# Antibody mutations against a sugar metabolism transcriptional regulator

The target is a sugar metabolism transcriptional regulator from Pseudomonadota: MILSELTGYLAEHGRVALKDLSYRFDASPDALRGMLATLERKGRIRRVEGGAACAATCSKCDPDAMETYEWLGQARPDADPSP

The starting antibody Fv, with VH and VL each numbered sequentially: VH: QVQLVQSGAEVKKPGASVKVSCKASGYGSTNLDISWVRQAPGQGLEWMGVIYRDGIAEYAQKLQGRVTMTTDTSTSTAYMELRSLRSDDTAVYYCARYTQRGLDVWGQGTTVTVSS VL: DIQMTQSPSSLSASVGDRVTITCRASEDVLDFVSWYQQKPGKAPKLLIYAADKLQTGVPSRFSGSGSGTDFTLTISSLQPEDFATYYCQQDFDKSTFGQGTKLEIK

Structure prediction before any mutation:
């Protein structure tokens, strides 16, 4: 199920750009945004403002290229038992 | 801290509609996401849906088309309306605060009886 | 919708017993599972969230484990106040409850 794979990927990598997700899952940014919006409403991720370089002059930035999501650490997809 | 108080019991005939309210009060009671859960007599819990603070709702597939969940942020009140009632909609209806930690605050429940 | 199947449907046990209740998801739900206790005439009470995290105010004899599709609630030493009905809930994609496990005094 792509939603579980998407969620697991975000949990594993912590902070991922939408462009990288689009490439990784071979899916359009719009298709991913629907699933990402659901994850955001559930408090599992948040959309992060663009990188430091974009913060000064966001009119130069492609919003899709800078769109980044951060895992909020509420659940681990594969809980790792400690020794 | 947060309390959820629901509207009173309802008796309805098949084909009617019911609208249950869930008023939040106390510290931290603004901008809540609210889930609705029902329980038929002697049966288990059935998730009905969730209304998020941004006004978007998700519904259980079984109820899609018959249920509408809304919020009124000015009164800190969530609403669940179930239409085209049938006898198997007889249940106690709960609202609960939806959080990343699950449903951690529950209303007292509202009994809805559907009988001919 | 993702189905949650609890086992057993009912269980008889004595005070002091170790009790285990299981829940199986029809699809991978990661660790988005919570457990609730419900006593007759009362709203459910959250016990465990994120599969294995104890809710504030819940006694440490309650614990949860699992990820993916198989989840377990354990009560390490059963107390008189623990006789109730227990539900698992997945909150990964929409939400669904298990059918419940009624825990009765033997």
């Amino acid at each position: 199920m792509i939603l579980s794979e998407l969620t697991g990927y975000l949990a594993e990598h912590g902070r991922v750009a939408l462009k990288d997700l689009s490439y990784r899952f071979d899916a359009s940014p719009d298709a991913l945004r629907g699933m990402l919006a659901t994850l955001e409403r559930k408090g599992r991720i948040r959309r992060v403002e663009g990188g430091a370089a974009c913060a000064a002059t966001c009119s130069k930035c492609d919003p899709d290229a800078m769109e980044t999501y951060e895992w909020l650490g509420q659940a681990r997809p594969d809980a790792d038992p400690s020794p | 801290q947060v309390q959820l108080v629901q509207s009173g019991a309802e008796v309805k005939k098949p084909g009617a509609s019911v609208k249950v309210s869930c008023k939040a009060s106390g510290y931290g009671s603004t901008n809540l996401d609210i889930s609705w859960v029902r329980q038929a007599p002697g049966q288990g819990l059935e998730w009905m849906g969730v209304i998020y603070r941004d006004g978007i709702a998700e519904y259980a597939q079984k109820l899609q088309g018959r249920v509408t969940m809304t919020t009124d942020t000015s009164t800190s009140t969530a609403y669940m309306e179930l239409r085209s009632l049938r006898s198997d909609d007889t249940a106690v209806y709960y609202c609960a605060r939806y959080t990343q930690r699950g449903l951690d605050v529950w209303g007292q429940g509202t009994t809805v009886t559907v009988s001919s | 919708d993702i189905q949650m199947t609890q086992s057993p449907s009912s269980l008889s046990a004595s005070v002091g017993d170790r009790v285990t209740i299981t829940c199986r998801a029809s699809e991978d739900v990661l660790d988005f599972v919570s457990w609730y206790q419900q006593k007759p005439g009362k709203a459910p009470k959250l016990l465990i969230y994120a599969a294995d995290k104890l809710q504030t105010g819940v006694p440490s004899r309650f614990s949860g484990s699992g990820s993916g599709t198989d989840f377990t609630l354990t009560i390490s030493s059963l107390q008189p106040e623990d006789f109730a009905t227990y539900y698992c809930q997945q909150d990964f994609d929409k939400s669904t409850f298990g059918q419940g496990t009624k825990l009765e005094i033997k």

All structures here are computed, and every effect on binding is a prediction drawn from them rather than a measurement.

Candidate 1. VL Asp93→Ser, in CDR-L3, is predicted to weaken binding. The aspartate rests against target Leu3, and the shorter, uncharged serine may give up that contact. The mutant cannot be placed reliably on the target, so this remains a guess. The starting antibody stays as the working design.

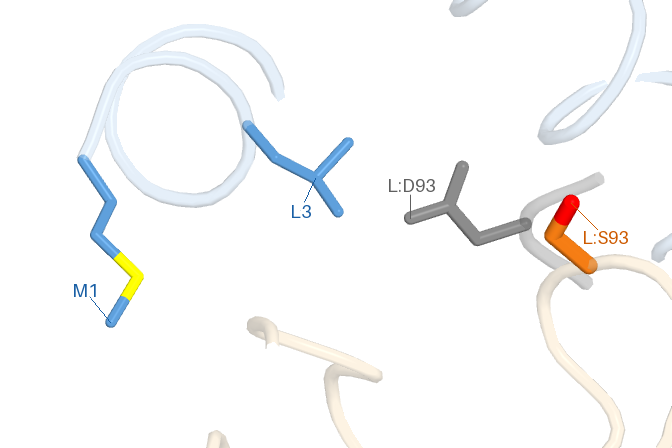
VL Asp93→Ser beside target Met1 and Leu3, with the old side chain gray, the new one orange and target residues blue. Throughout, dashed lines are the polar contacts of just the one model drawn; a bond that most other predictions lack is treated as absent in the text.

Candidate 2. With VH Ile56→Thr, in CDR-H2, predicted affinity decreases. Isoleucine lies against target Arg41, whose side chain offers a hydrocarbon stretch as well as a charge. A smaller, more polar threonine may cover it less well, though the mutant's binding position is uncertain. Ile56 stays.

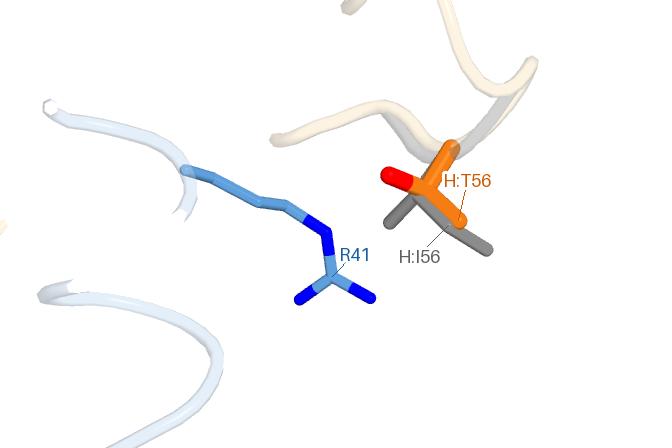
VH Ile56→Thr near target Arg41, with the two designs superimposed.

Candidate 3. VH Asp54→Tyr in CDR-H2 comes with VL Glu27→Tyr and Asp31→Ser in CDR-L1, and predicted binding is weaker. Beforehand, VH Asp54 forms a salt bridge with target Arg41, VL Glu27 grazes target Met1, and VL Asp31 has no consistent partner. Losing the bridge is a plausible cause, but the mutations come together and yield no dependable model of the complex. None is kept.

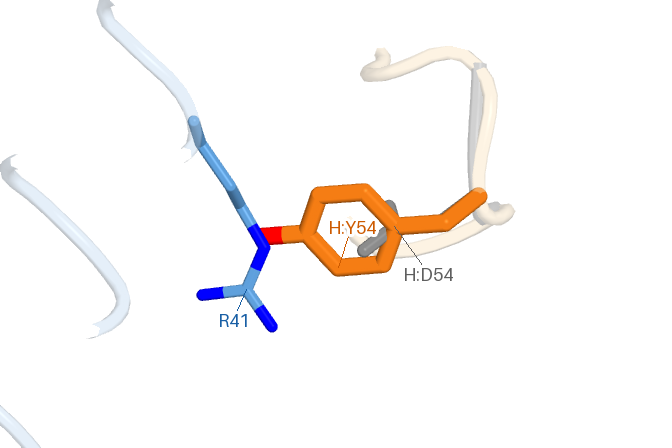
VH Asp54→Tyr near target Arg41, shown in an overlay of the two designs.

Candidate 4. Predicted binding is much weaker after VH Tyr52→Leu, in CDR-H2. The tyrosine lies against target Arg41, and a flat aromatic ring generally suits arginine's planar, charged end in a way that branched leucine cannot. That may explain the large loss, although the mutant's placement is unresolved. Tyr52 is retained.

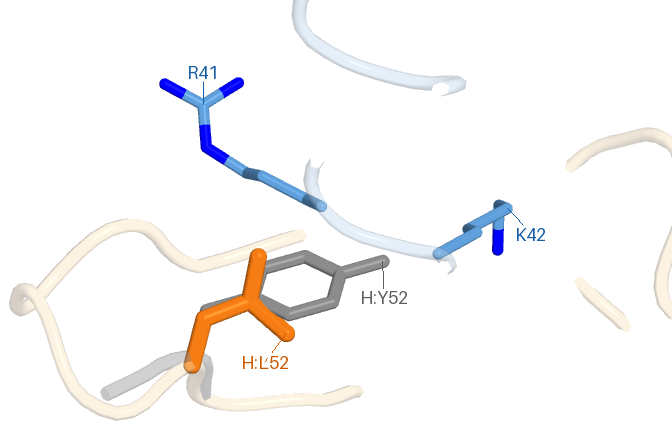
VH Tyr52→Leu with target Arg41 and Lys42, the two designs superimposed.

Candidate 5. VL Glu27→Val, in CDR-L1, is predicted to strengthen binding. The glutamate only brushes target Met1, and valine makes no lasting contact, so the contacts do not explain the gain. Val27 enters the working design.

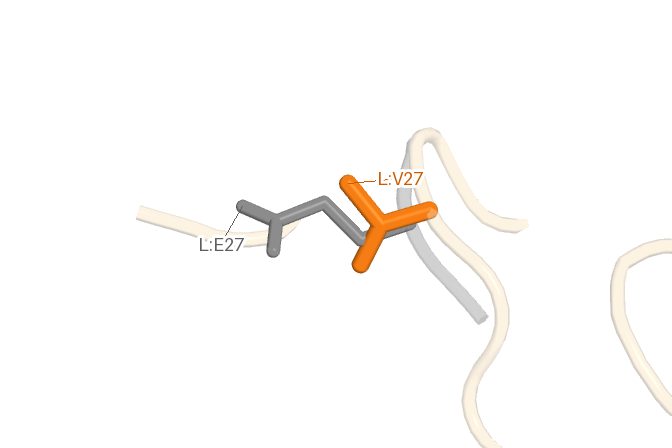
VL Glu27→Val in an overlay of the two designs, with no target residue near enough to draw.

Candidate 6. Predicted affinity increases with VL Leu30→Phe, also in CDR-L1. In the working design, leucine just reaches target Thr7 and Ala11, whereas phenylalanine settles against Ser4, Thr7 and Gly8 on a target helix. Glycine has no side chain, so it probably leaves a shallow surface that suits a flat ring. VL Phe92 and Asp93 also pick up contact with target Leu3, while VH Gln100 loses a hydrogen bond to the backbone of target Gly43. Phe30 is carried forward.

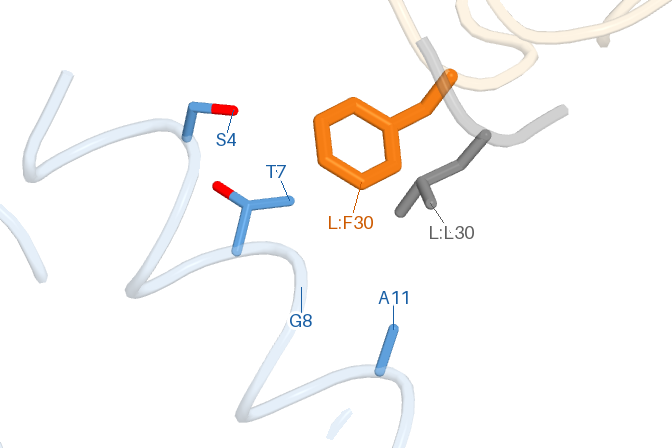
VL Leu30→Phe beside target Ser4, Thr7, Gly8 and Ala11.

Candidate 7. At the same position, VL Phe30→Tyr makes predicted binding weaker. Tyrosine keeps the contact with target Gly8 but trades Ser4 and Thr7 for Ala11, farther along that helix. The added hydroxyl may be hard to accommodate where phenylalanine sits, displacing the ring. The working design keeps Phe30.

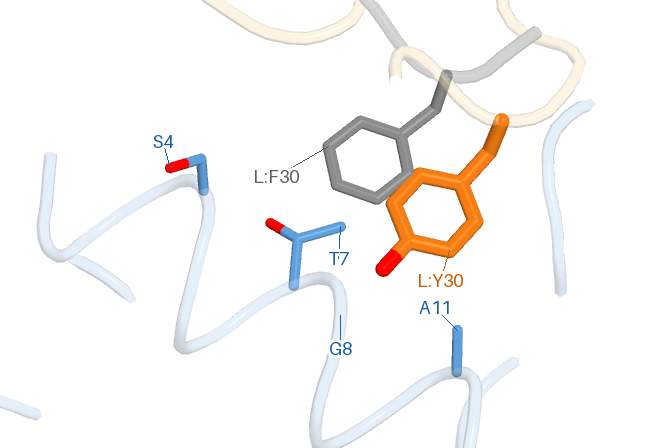
VL Phe30→Tyr beside target Ser4, Thr7, Gly8 and Ala11.

Candidate 8. VL Ala50→Ser, in CDR-L2, leaves predicted affinity about the same. Alanine touches target Gln74, while serine finds no regular partner. The antibody shifts, VL Phe32 also leaves Gln74, and VL Phe92 loses its backbone hydrogen bond to target Arg44. The contacts do not show why these losses cost so little. Ala50 stays.

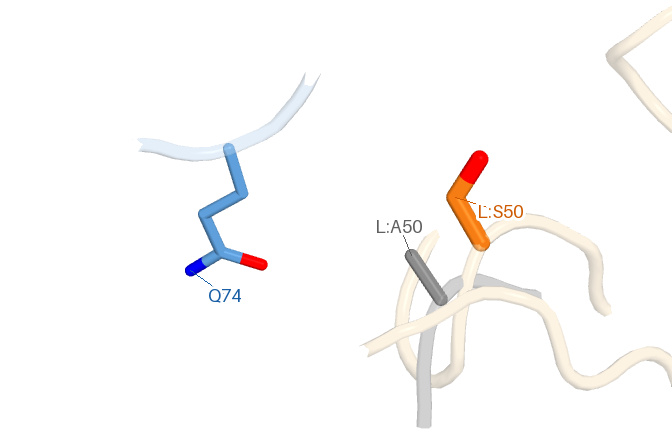
VL Ala50→Ser next to target Gln74.

Candidate 9. VH Asp54→Asn, in CDR-H2, is predicted to weaken binding. Aspartate both presses against target Arg41 and forms a salt bridge with it; asparagine, similar in size but neutral, hardly meets it. This suggests that the charge matters. As the antibody repositions, VL Asp28 gains a salt bridge and VL Phe30 a contact with target Arg76, but VL Phe32 and Ala50 leave target Gln74, and VL Phe92 loses its backbone bond to target Arg44. The mutation is dropped.

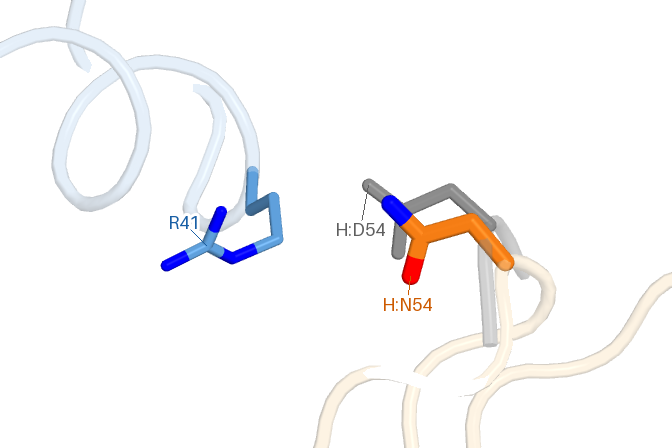
VH Asp54→Asn next to target Arg41.

Candidate 10. With VL Asp91→Tyr, in CDR-L3, predicted affinity decreases. Aspartate forms salt bridges with target Lys42 and Arg44, plus a backbone hydrogen bond to Arg44. Tyrosine preserves only the backbone bond. The complex shifts, and VL Phe92 and Asp93 lose touch with target Leu3. A new hydrogen bond from VH Tyr98 to the backbone of target Lys42 apparently cannot make up for the lost charge pairing. Asp91 remains.

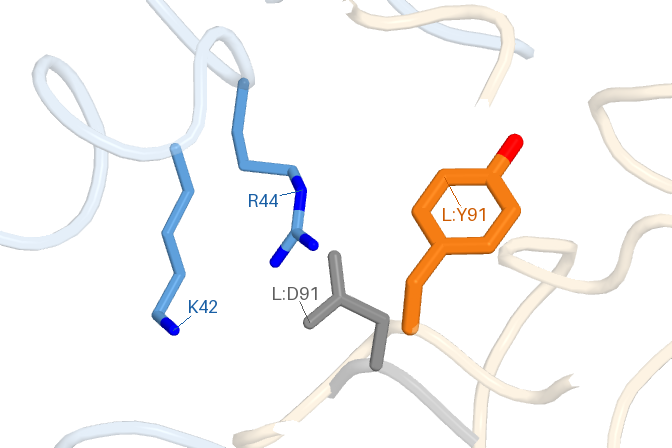
VL Asp91→Tyr with target Lys42 and Arg44.

Candidate 11. VH Asp54→Tyr now appears alone, and predicted binding is weaker. The salt bridge and packing with target Arg41 disappear, and tyrosine establishes nothing stable in their place. Since both a small amide and a large ring fall short, the missing negative charge is the likeliest shared cause. Asp54 is kept.

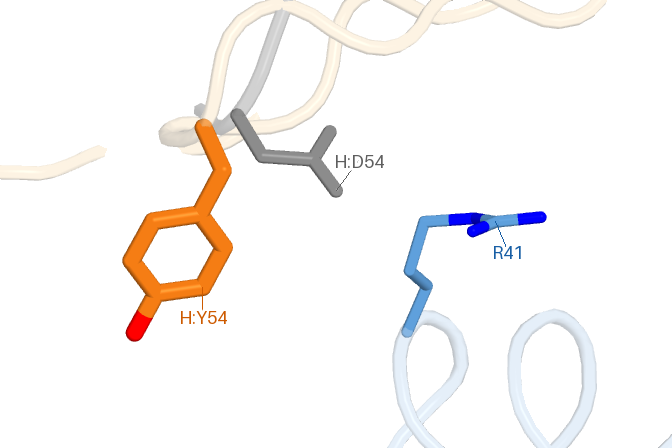
VH Asp54→Tyr next to target Arg41.

Candidate 12. VL Asp31→Glu in CDR-L1 and VL Phe92→Gln in CDR-L3 together make predicted binding stronger. Glu31 still touches target Gln74 but lacks the hydrogen bond that Asp31 makes to it in the working design. Phe92 covers target Leu3, Ser4 and Thr7 and has a backbone bond to target Arg44; Gln92 concentrates on Thr7, adding a hydrogen bond. Elsewhere, VL Asp28 gains a backbone hydrogen bond to target Ser4, and VH Tyr52 loses a hydrogen bond to target Lys42. An amide is a natural partner for threonine's hydroxyl, but neither mutation can be credited alone. Both join the working design.

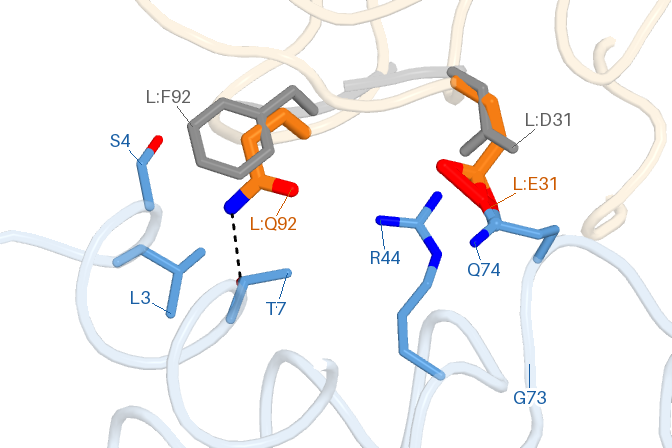
VL Phe92→Gln and Asp31→Glu with target Leu3, Ser4, Thr7, Arg44, Gly73 and Gln74.

Candidate 13. When VH Arg101→Trp in CDR-H3 accompanies VL Val27→Ile and Glu31→Thr in CDR-L1, predicted affinity increases. Arginine merely skims target Pro77, whereas tryptophan lies against Arg76 and Pro77 in that target loop and hydrogen-bonds to the backbone of its Gln74. VL Thr31 replaces glutamate's packing against Gln74 with a hydrogen bond, and VL Ile27, like valine, only grazes target Ser4. The antibody shifts, and framework residue VL Tyr49 meets target Arg76. A broad, neutral ring plausibly suits arginine and proline better than another positive charge does, though its share is not isolated. All three mutations are kept.

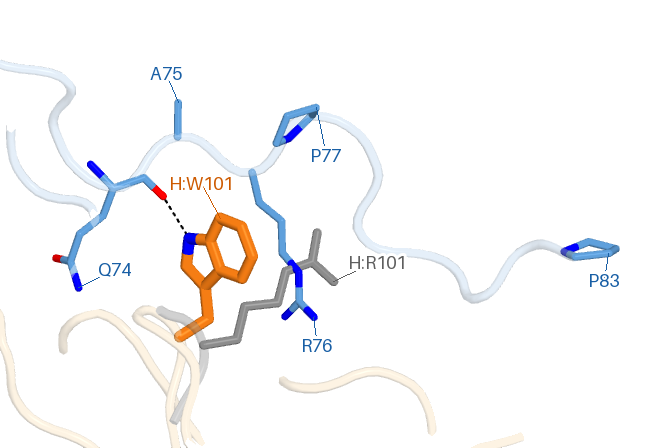
VH Arg101→Trp with target Gln74, Ala75, Arg76, Pro77 and Pro83.

Candidate 14. The combination of VH Tyr98→Phe and Trp101→Arg in CDR-H3 with VL Gln92→Leu in CDR-L3 is predicted to weaken binding. VH Phe98 touches target Lys42 as tyrosine does. VH Arg101 gives up tryptophan's hold on target Gln74, Arg76 and Pro77 for glancing contact with target Asp78 and Asp80; VL Thr31 and Tyr49 also lose their links to this loop. VL Leu92 still meets target Ser4 and Thr7 but exchanges the Thr7 hydrogen bond for a backbone bond to target Arg44, and VL Asp93 gains a backbone bond to target Lys42. Releasing the loop may be costly, but the effects cannot be separated. The working design is unchanged.

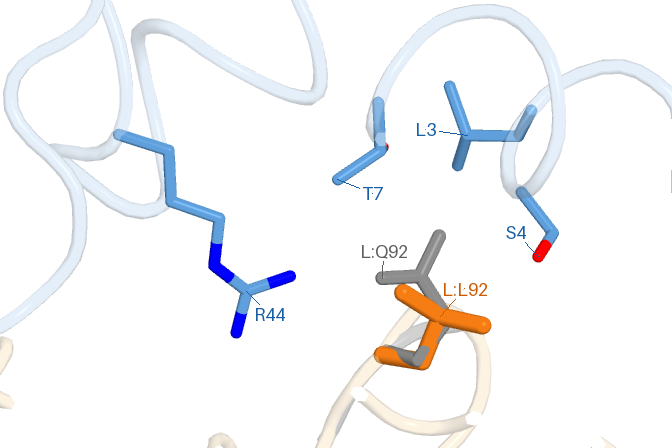
VL Gln92→Leu with target Leu3, Ser4, Thr7 and Arg44.

Candidate 15. Predicted binding is essentially unchanged by VL Thr31→Gln, in CDR-L1. Threonine's hydrogen bond to target Gln74 gives way to a faint contact with target Gly73. VH Trp101 loses its bond to the Gln74 backbone and its contact with target Pro77, and VL Phe32 leaves Gln74. These particular contacts therefore seem dispensable, a reason for caution in crediting any one of them. Thr31 stays.

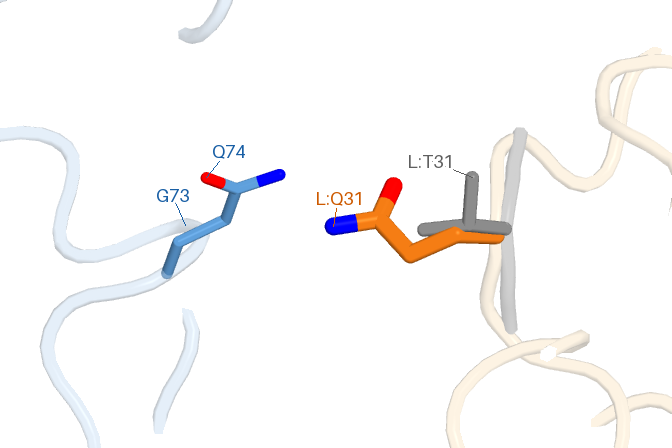
VL Thr31→Gln near target Gly73 and Gln74.

Candidate 16. After VL Phe32→Trp, in CDR-L1, predicted affinity decreases. Both rings lie against target Arg44, Trp71 and Gln74, and VH Asp104 even gains a salt bridge with target Arg76. The contacts leave the decline unexplained, although the larger ring may fit less comfortably. Phe32 is retained.

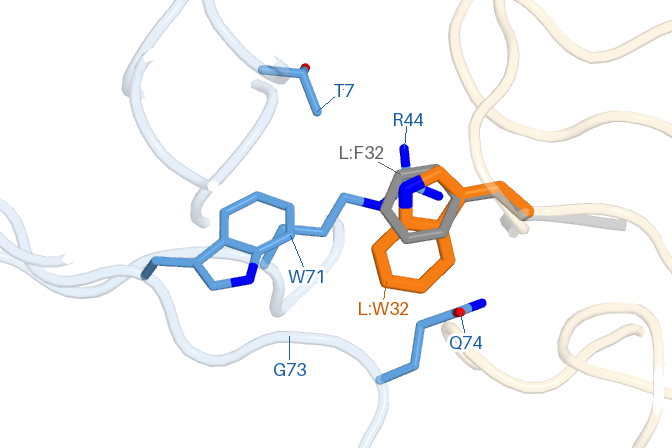
VL Phe32→Trp with target Thr7, Arg44, Trp71, Gly73 and Gln74.

The best design overall is candidate 13, with much stronger predicted binding than the starting antibody. It differs from the start by VH Arg101→Trp and VL Glu27→Ile, Leu30→Phe, Asp31→Thr and Phe92→Gln.

Its sequence is: VH: QVQLVQSGAEVKKPGASVKVSCKASGYGSTNLDISWVRQAPGQGLEWMGVIYRDGIAEYAQKLQGRVTMTTDTSTSTAYMELRSLRSDDTAVYYCARYTQWGLDVWGQGTTVTVSS VL: DIQMTQSPSSLSASVGDRVTITCRASIDVFTFVSWYQQKPGKAPKLLIYAADKLQTGVPSRFSGSGSGTDFTLTISSLQPEDFATYYCQQDQDKSTFGQGTKLEIK

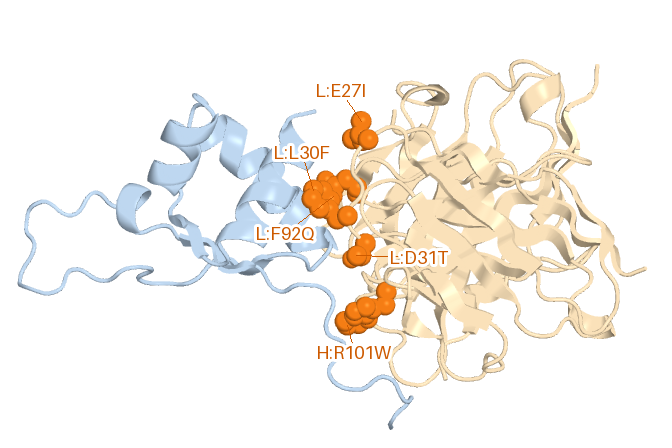
The final complex, with the target pale blue, the antibody pale orange and side chains that differ from the start as orange spheres.

Against this target, the predictions favor acidic side chains facing its basic patch: VH Asp54 for target Arg41, and VL Asp91 for target Lys42 and Arg44. Around Arg41, they prefer an aromatic ring at VH 52 and hydrophobic isoleucine at VH 56. VH Glu58 and Tyr98 also engage target Lys42, though neither is tested alone.

Phenylalanine is favored at VL 30, over the target helix around Gly8, and at VL 32, against target Arg44 and Trp71. Aspartate is preferred to serine at VL 93, beside target Leu3. With less certainty, because they arrive alongside other mutations, the predictions favor a hydrogen-bonding glutamine at VL 92 for target Thr7 and a broad tryptophan ring at VH 101 for target Arg76 and Pro77. VL 31 and 50, near target Gln74, tolerate the polar replacements tried singly.

The predictions argue against neutralizing VH Asp54 or VL Asp91, enlarging the rings at VL 30 and 32, and especially trading the VH Tyr52 ring for leucine.